# Fitting an antibody to a lipoyl-binding domain

The site on this bacterial lipoyl-binding domain-containing protein poses a mixed chemical problem. Its strands and loops set leucines, isoleucine and prolines among polar and charged groups, so a binder must cover nonpolar surface while compensating any polar atoms it removes from water.

Target sequence: MPNTVIKMPQLGESVAEGTIGRWLKKPGDRVERDEPLVEIQTDKVNAEVPSPVAGILQQILLPEGTTASVKTDMAIIGDESPDAASPPSASDAPGAQGPEGTTSQRTPLRRRR

Starting antibody Fv: VH: DVQLKQSGPGLVQPSQSLSITCTVSGFSLTSYHVHWVRQSPGKGLEWLGVILTNGETHYNAAFISRLTISKDNSKSQVFFKMNSLQANDTGIYYCGRQAYAISLDYWGQGTSVTVSS VL: DIQMTQTTSSLSASLGDRVTISCRASQDIRDWLNWYQQKPDGTVKLLIYYASRLASGVPSRFSGSGSGTDYSLTISNLEQEDIATYFCQQGHLFPLTFGGGTKLEIK

Structure prediction before any mutation:
């Protein structure tokens, strides 16, 4: 089974971002399909994000309290012990590589909503 | 063969800008977040910010008004720019790759920066 | 912001000794605690992640322990190459924060 990248879900049609509320699993944990991984908070709802696969939670990519855009990578699930290799999300991105090269997006964690 | 190689000036005049380029190899910037950390005699290690795989940035609030982090995925380069440097900005500046448990598993060699008065 | 405190700023020990370096967080960091080694030439290496997990390529004489707010790095069978400064870092919340460091010297 290839590594599975867990991304910030879209929890409503007009919801563009979410905040990591609490990680429910830790790096190295075995997870089952549909097992909750993380609680996400948005302006409208809170929800738990389940694992779409069984495997090992290899990496957690965002700390609790981080606000990030929908589809931002949050975690990596794989078959084996933690792996620092590239996650599959780069090859799964829609369309061509985006123009984010030299341009940075200033999205400070400390911004109030 | 994960490497982060840093370039940039070592001596900066007061109120000038600091620019450092972190060129990475052995991994893709679309797969790993990259952080910036500095080390100074008075304050030790300070986290400055991070650029995510998707290009979003998060900055330490103390630096957000004068710090810009950006990247070019196709060139494997992360760019650090900090404006309005003063003497207390003297230190060693590092880029680092994020891995396990929000840790930095590989660090650049550091860029020694002196802000002369 | 979460403050990380290493109350011991320097430590002397003999080759072969067992050394313990302490780190305290200003609030519960839920085991999101990492340890780094900085050699005198400035190179930095991850030793321990998530309080107790050994990073790739790190000798097994290094170990981490603790929970909540109190964490420790232990070096057993101290070797000459372990002369370095050791930093803890919390990964629980941004901004990431580091302890002040503990410089280890061999006497």
């Amino acid at each position: 089974m290839p590594n599975t990248v867990i991304k910030m879900p879209q929890l409503g049609e007009s919801v563009a971002e979410g905040t990591i509320g609490r990680w429910l699993k830790k790096p190295g944990d075995r997870v089952e399909r549909d097992e909750p991984l993380v609680e996400i908070q948005t302006d409208k709802v809170n929800a738990e994000v389940p694992s779409p696969v069984a495997g090992i939670l290899q990496q957690i990519l965002l700390p609790e309290g981080t606000t990030a855009s929908v589809k931002t990578d949050m975690a990596i699930i794989g078959d084996e012990s933690p792996d620092a290799a590239s996650p599959p999300s780069a090859s799964d991105a829609p369309g061509a590589q985006g123009p984010e090269g030299t341009t940075s997006q200033r999205t400070p964690l400390r911004r109030r909503r | 063969d994960v490497q982060l190689k840093q370039s940039g000036p070592g001596l900066v005049q007061p109120s000038q800008s600091l620019s450092i380029t972190c060129t990475v190899s052995g991994f893709s910037l679309t797969s790993y977040h990259v952080h910036w950390v500095r080390q100074s005699p008075g304050k030790g290690l300070e986290w400055l910010g991070v650029i995510l795989t998707n290009g979003e940035t998060h900055y330490n609030a103390a630096f957000i008004s004068r710090l810009t982090i950006s990247k070019d995925n196709s060139k494997s380069q992360v760019f650090f720019k900090m404006n309005s440097l003063q003497a207390n900005d003297t230190g060693i500046y590092y880029c680092g790759r994020q891995a396990y448990a929000i840790s930095l598993d590989y660090w650049g060699q550091g860029t020694s920066v002196t802000v002369s008065s | 912001d979460i403050q990380m405190t290493q109350t011991t700023s320097s430590l002397s020990a003999s080759l072969g000794d067992r050394v313990t370096i302490s780190c305290r967080a200003s609030q519960d960091i839920r085991d999101w605690l990492n340890w780094y080694q900085q050699k005198p030439d400035g190179t930095v290496k991850l030793l321990i992640y998530y309080a107790s997990r050994l990073a790739s390529g790190v000798p097994s004489r290094f170990s981490g322990s603790g929970s909540g707010t109190d964490y420790s790095l232990t070096i057993s069978n101290l070797e000459q190459e372990d002369i370095a400064t050791y930093f803890c870092q919390q990964g629980h919340l941004f901004p990431l924060t580091f302890g002040g460091g503990t410089k280890l010297e061999i006497k």

All structures and effects described here come from a structure prediction model, and real binding may differ. Antibody residues are marked HC (heavy chain) or LC (light chain), and unmarked residues are the target's. Numbering is sequential along each chain. Each trial changes the reference, the best design so far.

## Trial 1: HC A99->S

HC A99->S is predicted to be highly advantageous, and becomes the reference. Both side chains only graze Q59, but the antibody resettles. Nearby in CDR-H3, HC Y100 gains a backbone hydrogen bond with I60 and HC A101 meets P27, suggesting an indirect benefit through loop positioning.

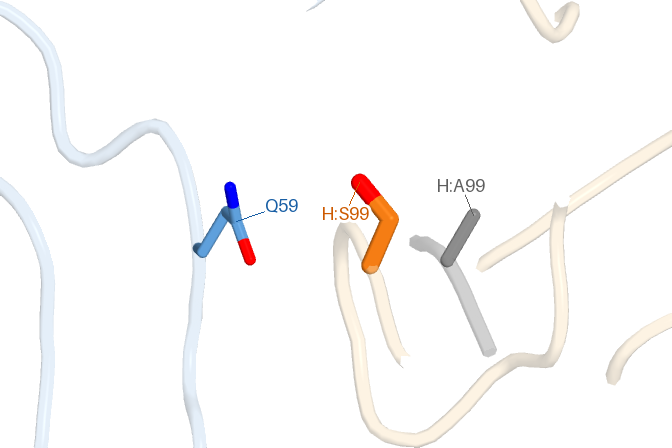
HC A99->S beside Q59, with the old side chain gray, the new one orange and target residues blue. Each close-up shows one of several predicted models, with close polar atoms joined by dashes; only those that persist from model to model count as bonds in the text.

## Trial 2: HC S31->N and LC R30->Y

With HC S31->N and LC R30->Y, predicted binding is greatly reduced. The CDR-H1 serine has no stable contact, whereas the CDR-L1 arginine forms a salt bridge with E64 that tyrosine cannot. The variant cannot be placed reliably, and neither change can be blamed alone.

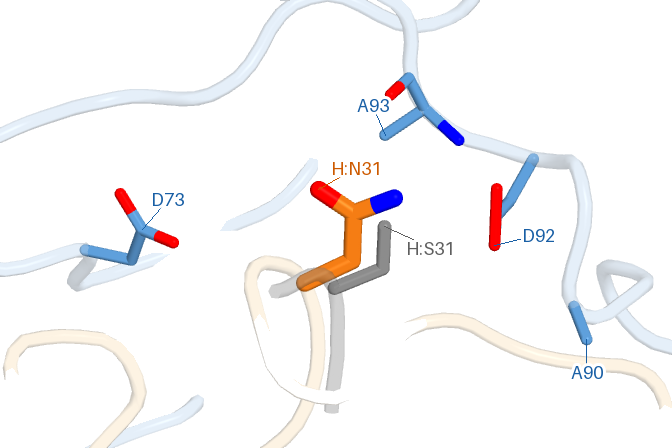
HC S31->N, overlaid on the reference pose, near D73, A90, D92 and A93.

## Trial 3: LC W32->F

The modelled interaction gets stronger with LC W32->F, which is carried forward. In CDR-L1, tryptophan lies against W23 and I60, while phenylalanine covers P27 and I60. The smaller ring may fit this nonpolar patch better, although HC Y100 also trades its I60 hydrogen bond for contact with Q59 and P88.

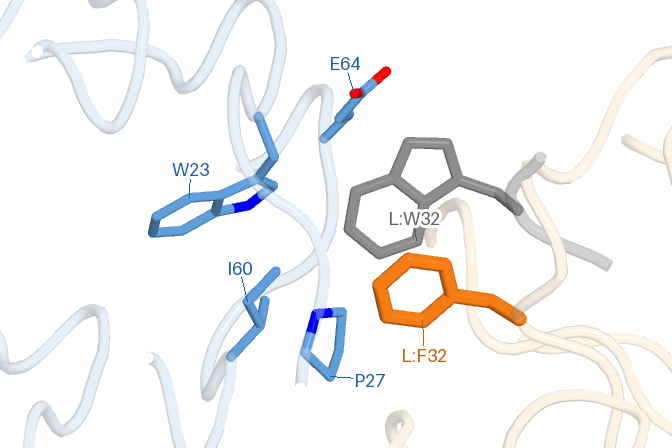
LC W32->F among W23, P27, I60 and E64.

## Trial 4: LC F94->I

LC F94->I scores far below the reference. In CDR-L3, isoleucine keeps the ring's contacts with P63 and T66, adding G65 and a backbone hydrogen bond with E64. However, HC I102 loses L62. That loss may matter, but the contacts do not clearly explain so large a drop.

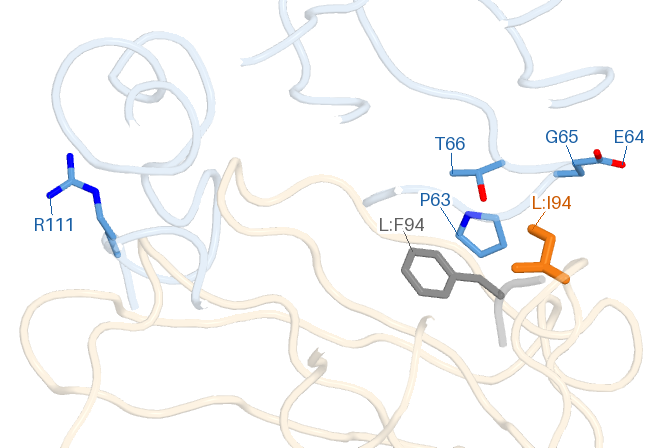
LC F94->I near P63, E64, G65 and T66.

## Trial 5: HC D105->G

Predicted binding is essentially unchanged by HC D105->G, so the reference stays. The CDR-H3 aspartate only brushes P87, and glycine has no lasting partner. HC Y100 regains its I60 hydrogen bond while leaving Q59 and P88, perhaps an even exchange.

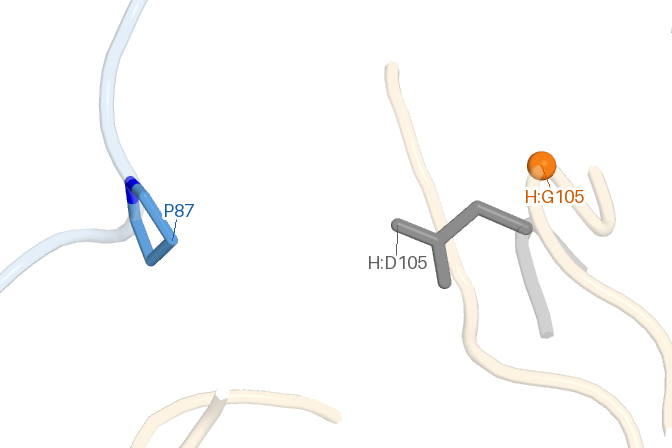
HC D105->G beside P87.

## Trial 6: HC T30->I and LC R30->L

The predicted effect of HC T30->I with LC R30->L is negative. Isoleucine loses faint CDR-H1 contacts with S91 and P94. Leucine gives up arginine's E64 salt bridge and hydrogen bond to the W23 backbone, but also removes a positive charge near R22. Either change could be responsible.

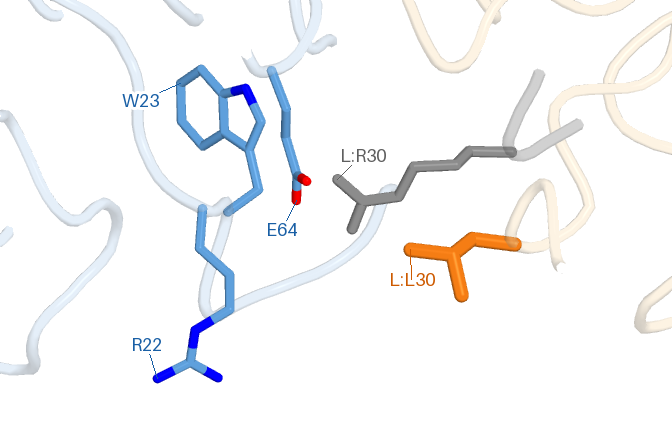
LC R30->L near R22, W23 and E64.

## Trial 7: HC T30->A

HC T30->A is predicted to be tolerated, but is not kept. Glancing contacts with S91 and P94 give way to one with Q97. All lie in the target's tail, whose proline- and serine-rich sequence suggests flexibility and a poor foothold.

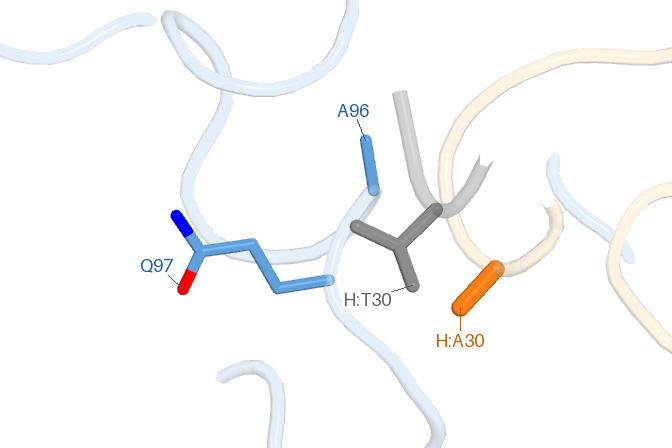
HC T30->A near A96 and Q97.

## Trial 8: LC F94->R

LC F94->R is predicted to be severely damaging. Phenylalanine rests against P63 and T66, while the arginine variant has no dependable placement. Since nonpolar isoleucine also fares badly, this position may need the flat ring itself.

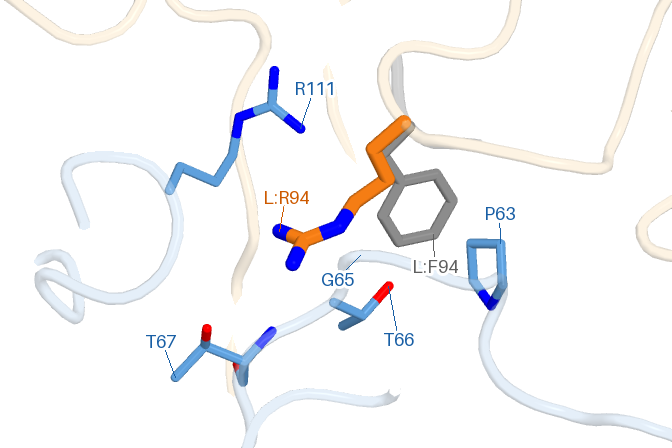
LC F94->R, overlaid on the reference pose, near P63, G65, T66 and T67.

## Trial 9: LC F32->S and LC L54->S

With LC F32->S and LC L54->S, the modelled interaction gets weaker. LC S32 no longer reaches P27 or I60, and a new salt bridge between LC D31 and K26 apparently cannot compensate. Neither residue at LC 54, in CDR-L2, engages the target, making the lost ring the likelier, though unproven, cause.

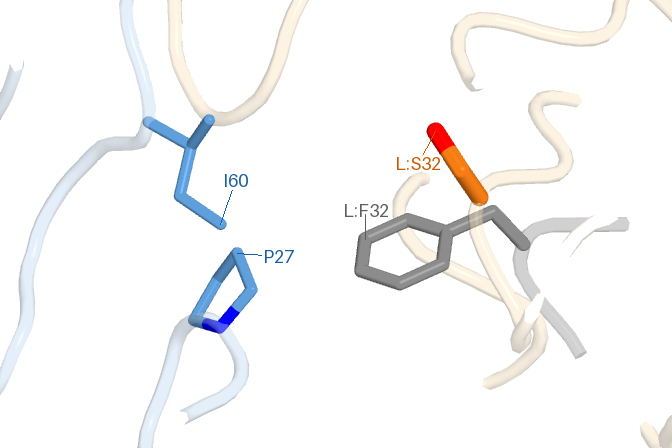
LC F32->S beside P27 and I60.

## Trial 10: HC Y59->K

HC Y59->K scores about level with the reference, which stands. The CDR-H2 tyrosine leans on R111, whereas lysine finds no partner, and framework residue HC I64 loses R112. These tail contacts appear dispensable.

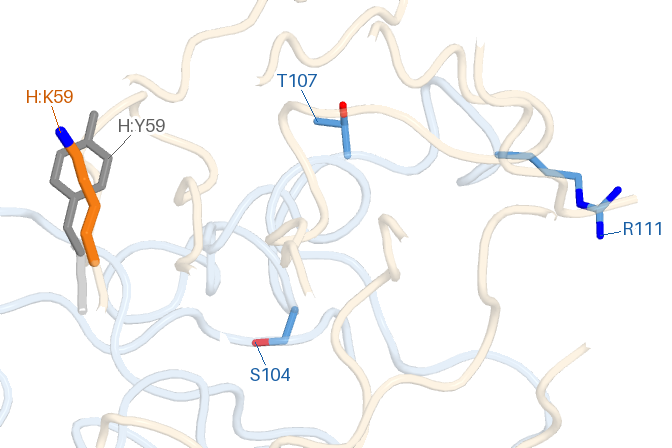
HC Y59->K near S104, T107 and R111.

## Trial 11: LC F32->I

Predicted binding is reduced by LC F32->I. Like serine, isoleucine loses contact with P27 and I60, this time with no accompanying change. Hydrophobicity alone seems insufficient, perhaps because a short, branched side chain lacks the ring's reach.

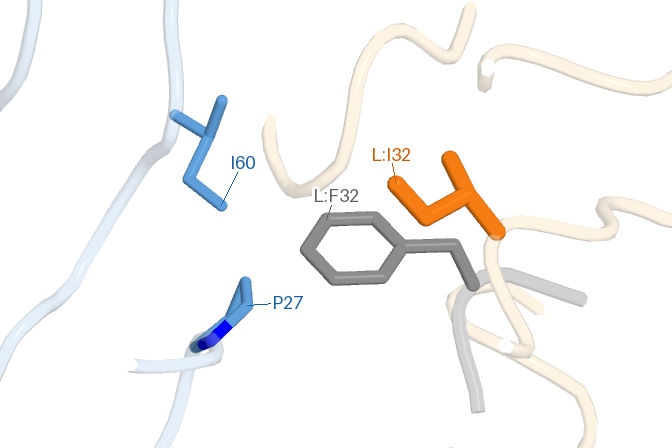
LC F32->I beside P27 and I60.

## Trial 12: LC R30->L and LC P95->A

The predicted effect of LC R30->L with LC P95->A is neutral, and neither is kept. Leucine again loses the bonds to W23 and E64, while LC 95 in CDR-L3 has no stable contact either way. Unless alanine compensates, the arginine seems to contribute little, possibly because repulsion from R22 offsets its salt bridge.

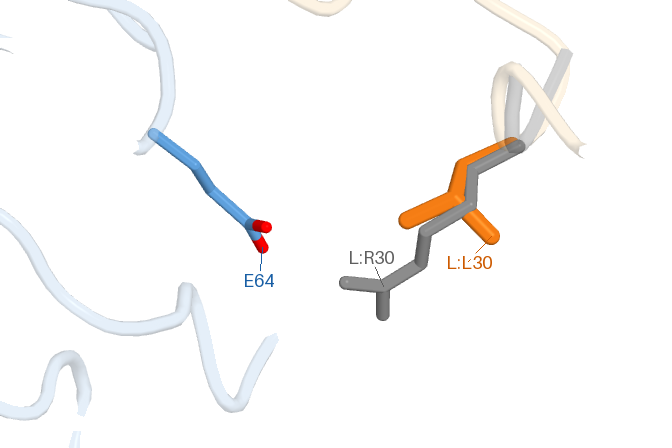
LC R30->L near E64, with the old binder overlaid on the new pose.

## Trial 13: HC Y32->R

HC Y32->R leaves predicted binding about unchanged, and the reference remains. This CDR-H1 position moves from P87 and S89 to A96 and Q97, hydrogen bonding to the backbone in each case. One hold on the tail seems as good as another.

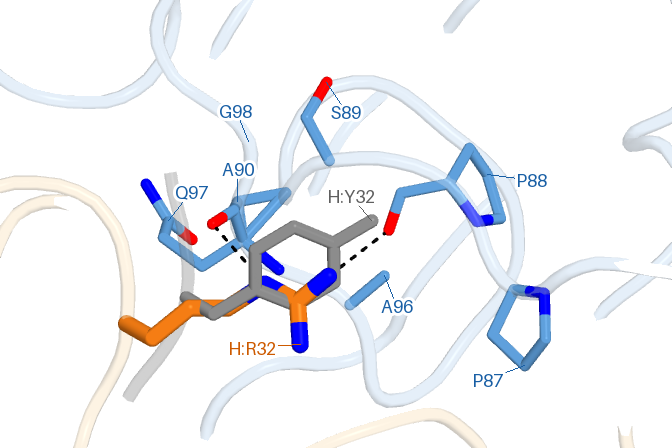
HC Y32->R near P87, S89, A96 and Q97.

## Trial 14: HC H33->F and HC Y100->N

Together, HC H33->F and HC Y100->N score above the reference and are carried forward. In CDR-H1, histidine contacts only L61, whereas phenylalanine spans L61, L62 and D73. In CDR-H3, asparagine keeps Q59 but releases P82, P87 and P88. A less polar ring plausibly suits the leucines, though neither change is tested alone.

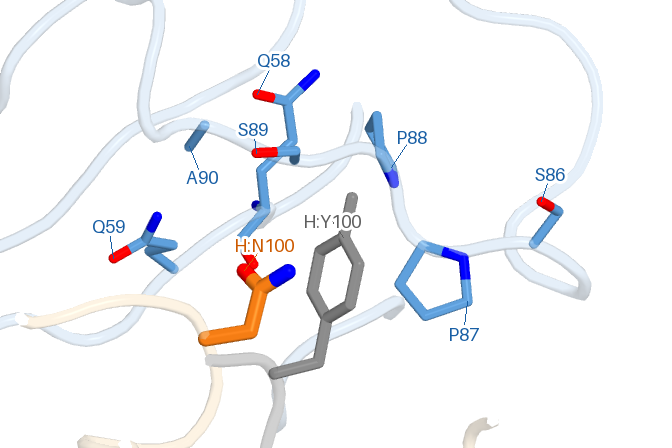
HC Y100->N near Q58, Q59, P87 and P88.

## Trial 15: HC Y32->I and HC Q98->Y

Combining HC Y32->I and HC Q98->Y is predicted to be damaging. HC 32 now lacks a stable contact with either side chain. In CDR-H3, tyrosine lies against L61 but moves glutamine's hydrogen bond from the L61 backbone to that of I60, and HC N100 loses Q59. The added bulk may disturb the loop, but the pairing leaves this uncertain.

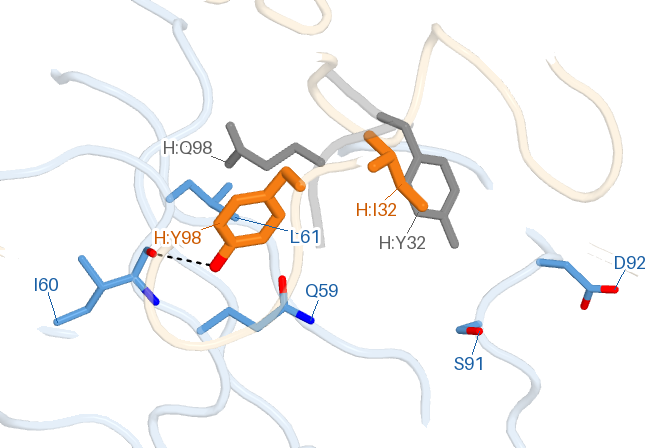
HC Q98->Y and HC Y32->I with Q59, I60, L61, S91 and D92.

## Trial 16: HC L52->K

The modelled interaction gets much weaker with HC L52->K. The CDR-H2 leucine nestles against L62, and no reliable complex emerges with lysine. Burying a charge against nonpolar surface is a likely cost.

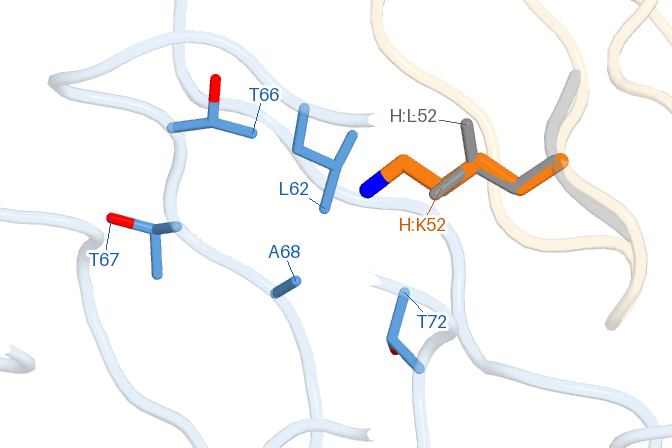
HC L52->K, overlaid on the reference pose, near L62, T66, A68 and T72.

## What this target wants from a binder

The best design, from trial 14, carries HC H33->F, HC A99->S, HC Y100->N and LC W32->F. Its predicted binding is greatly improved over the start, and its interface is modelled with confidence.

Final antibody Fv: VH: DVQLKQSGPGLVQPSQSLSITCTVSGFSLTSYFVHWVRQSPGKGLEWLGVILTNGETHYNAAFISRLTISKDNSKSQVFFKMNSLQANDTGIYYCGRQSNAISLDYWGQGTSVTVSS VL: DIQMTQTTSSLSASLGDRVTISCRASQDIRDFLNWYQQKPDGTVKLLIYYASRLASGVPSRFSGSGSGTDYSLTISNLEQEDIATYFCQQGHLFPLTFGGGTKLEIK

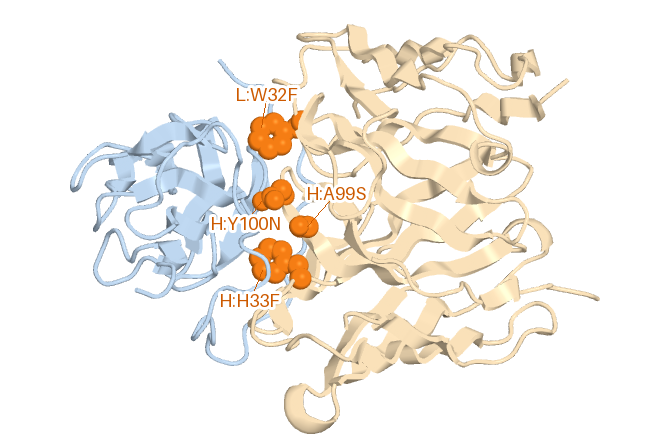
The final complex, with the target pale blue, the binder pale orange and side chains that differ from the start as orange spheres.

The predictions favor well-shaped nonpolar cover for P27 and the stretch from I60 to P63. That means phenylalanine at LC 32 over P27 and I60, phenylalanine at LC 94 against P63, and leucine at HC 52 against L62. HC F33 and HC I102 complete this cover, though their individual contributions are untested.

Around this core, the favored design offers hydrogen bonds from HC Q98 to the L61 backbone, HC T53 to D73, HC N54 to T72 and HC E56 to S69. Serine is preferred to alanine at HC 99, probably for how it positions the loop.

The predictions argue against positive charge at HC 52 or LC 94, and against replacing either LC phenylalanine with isoleucine. They give little reason to pursue contacts with the tail or the salt bridge to E64.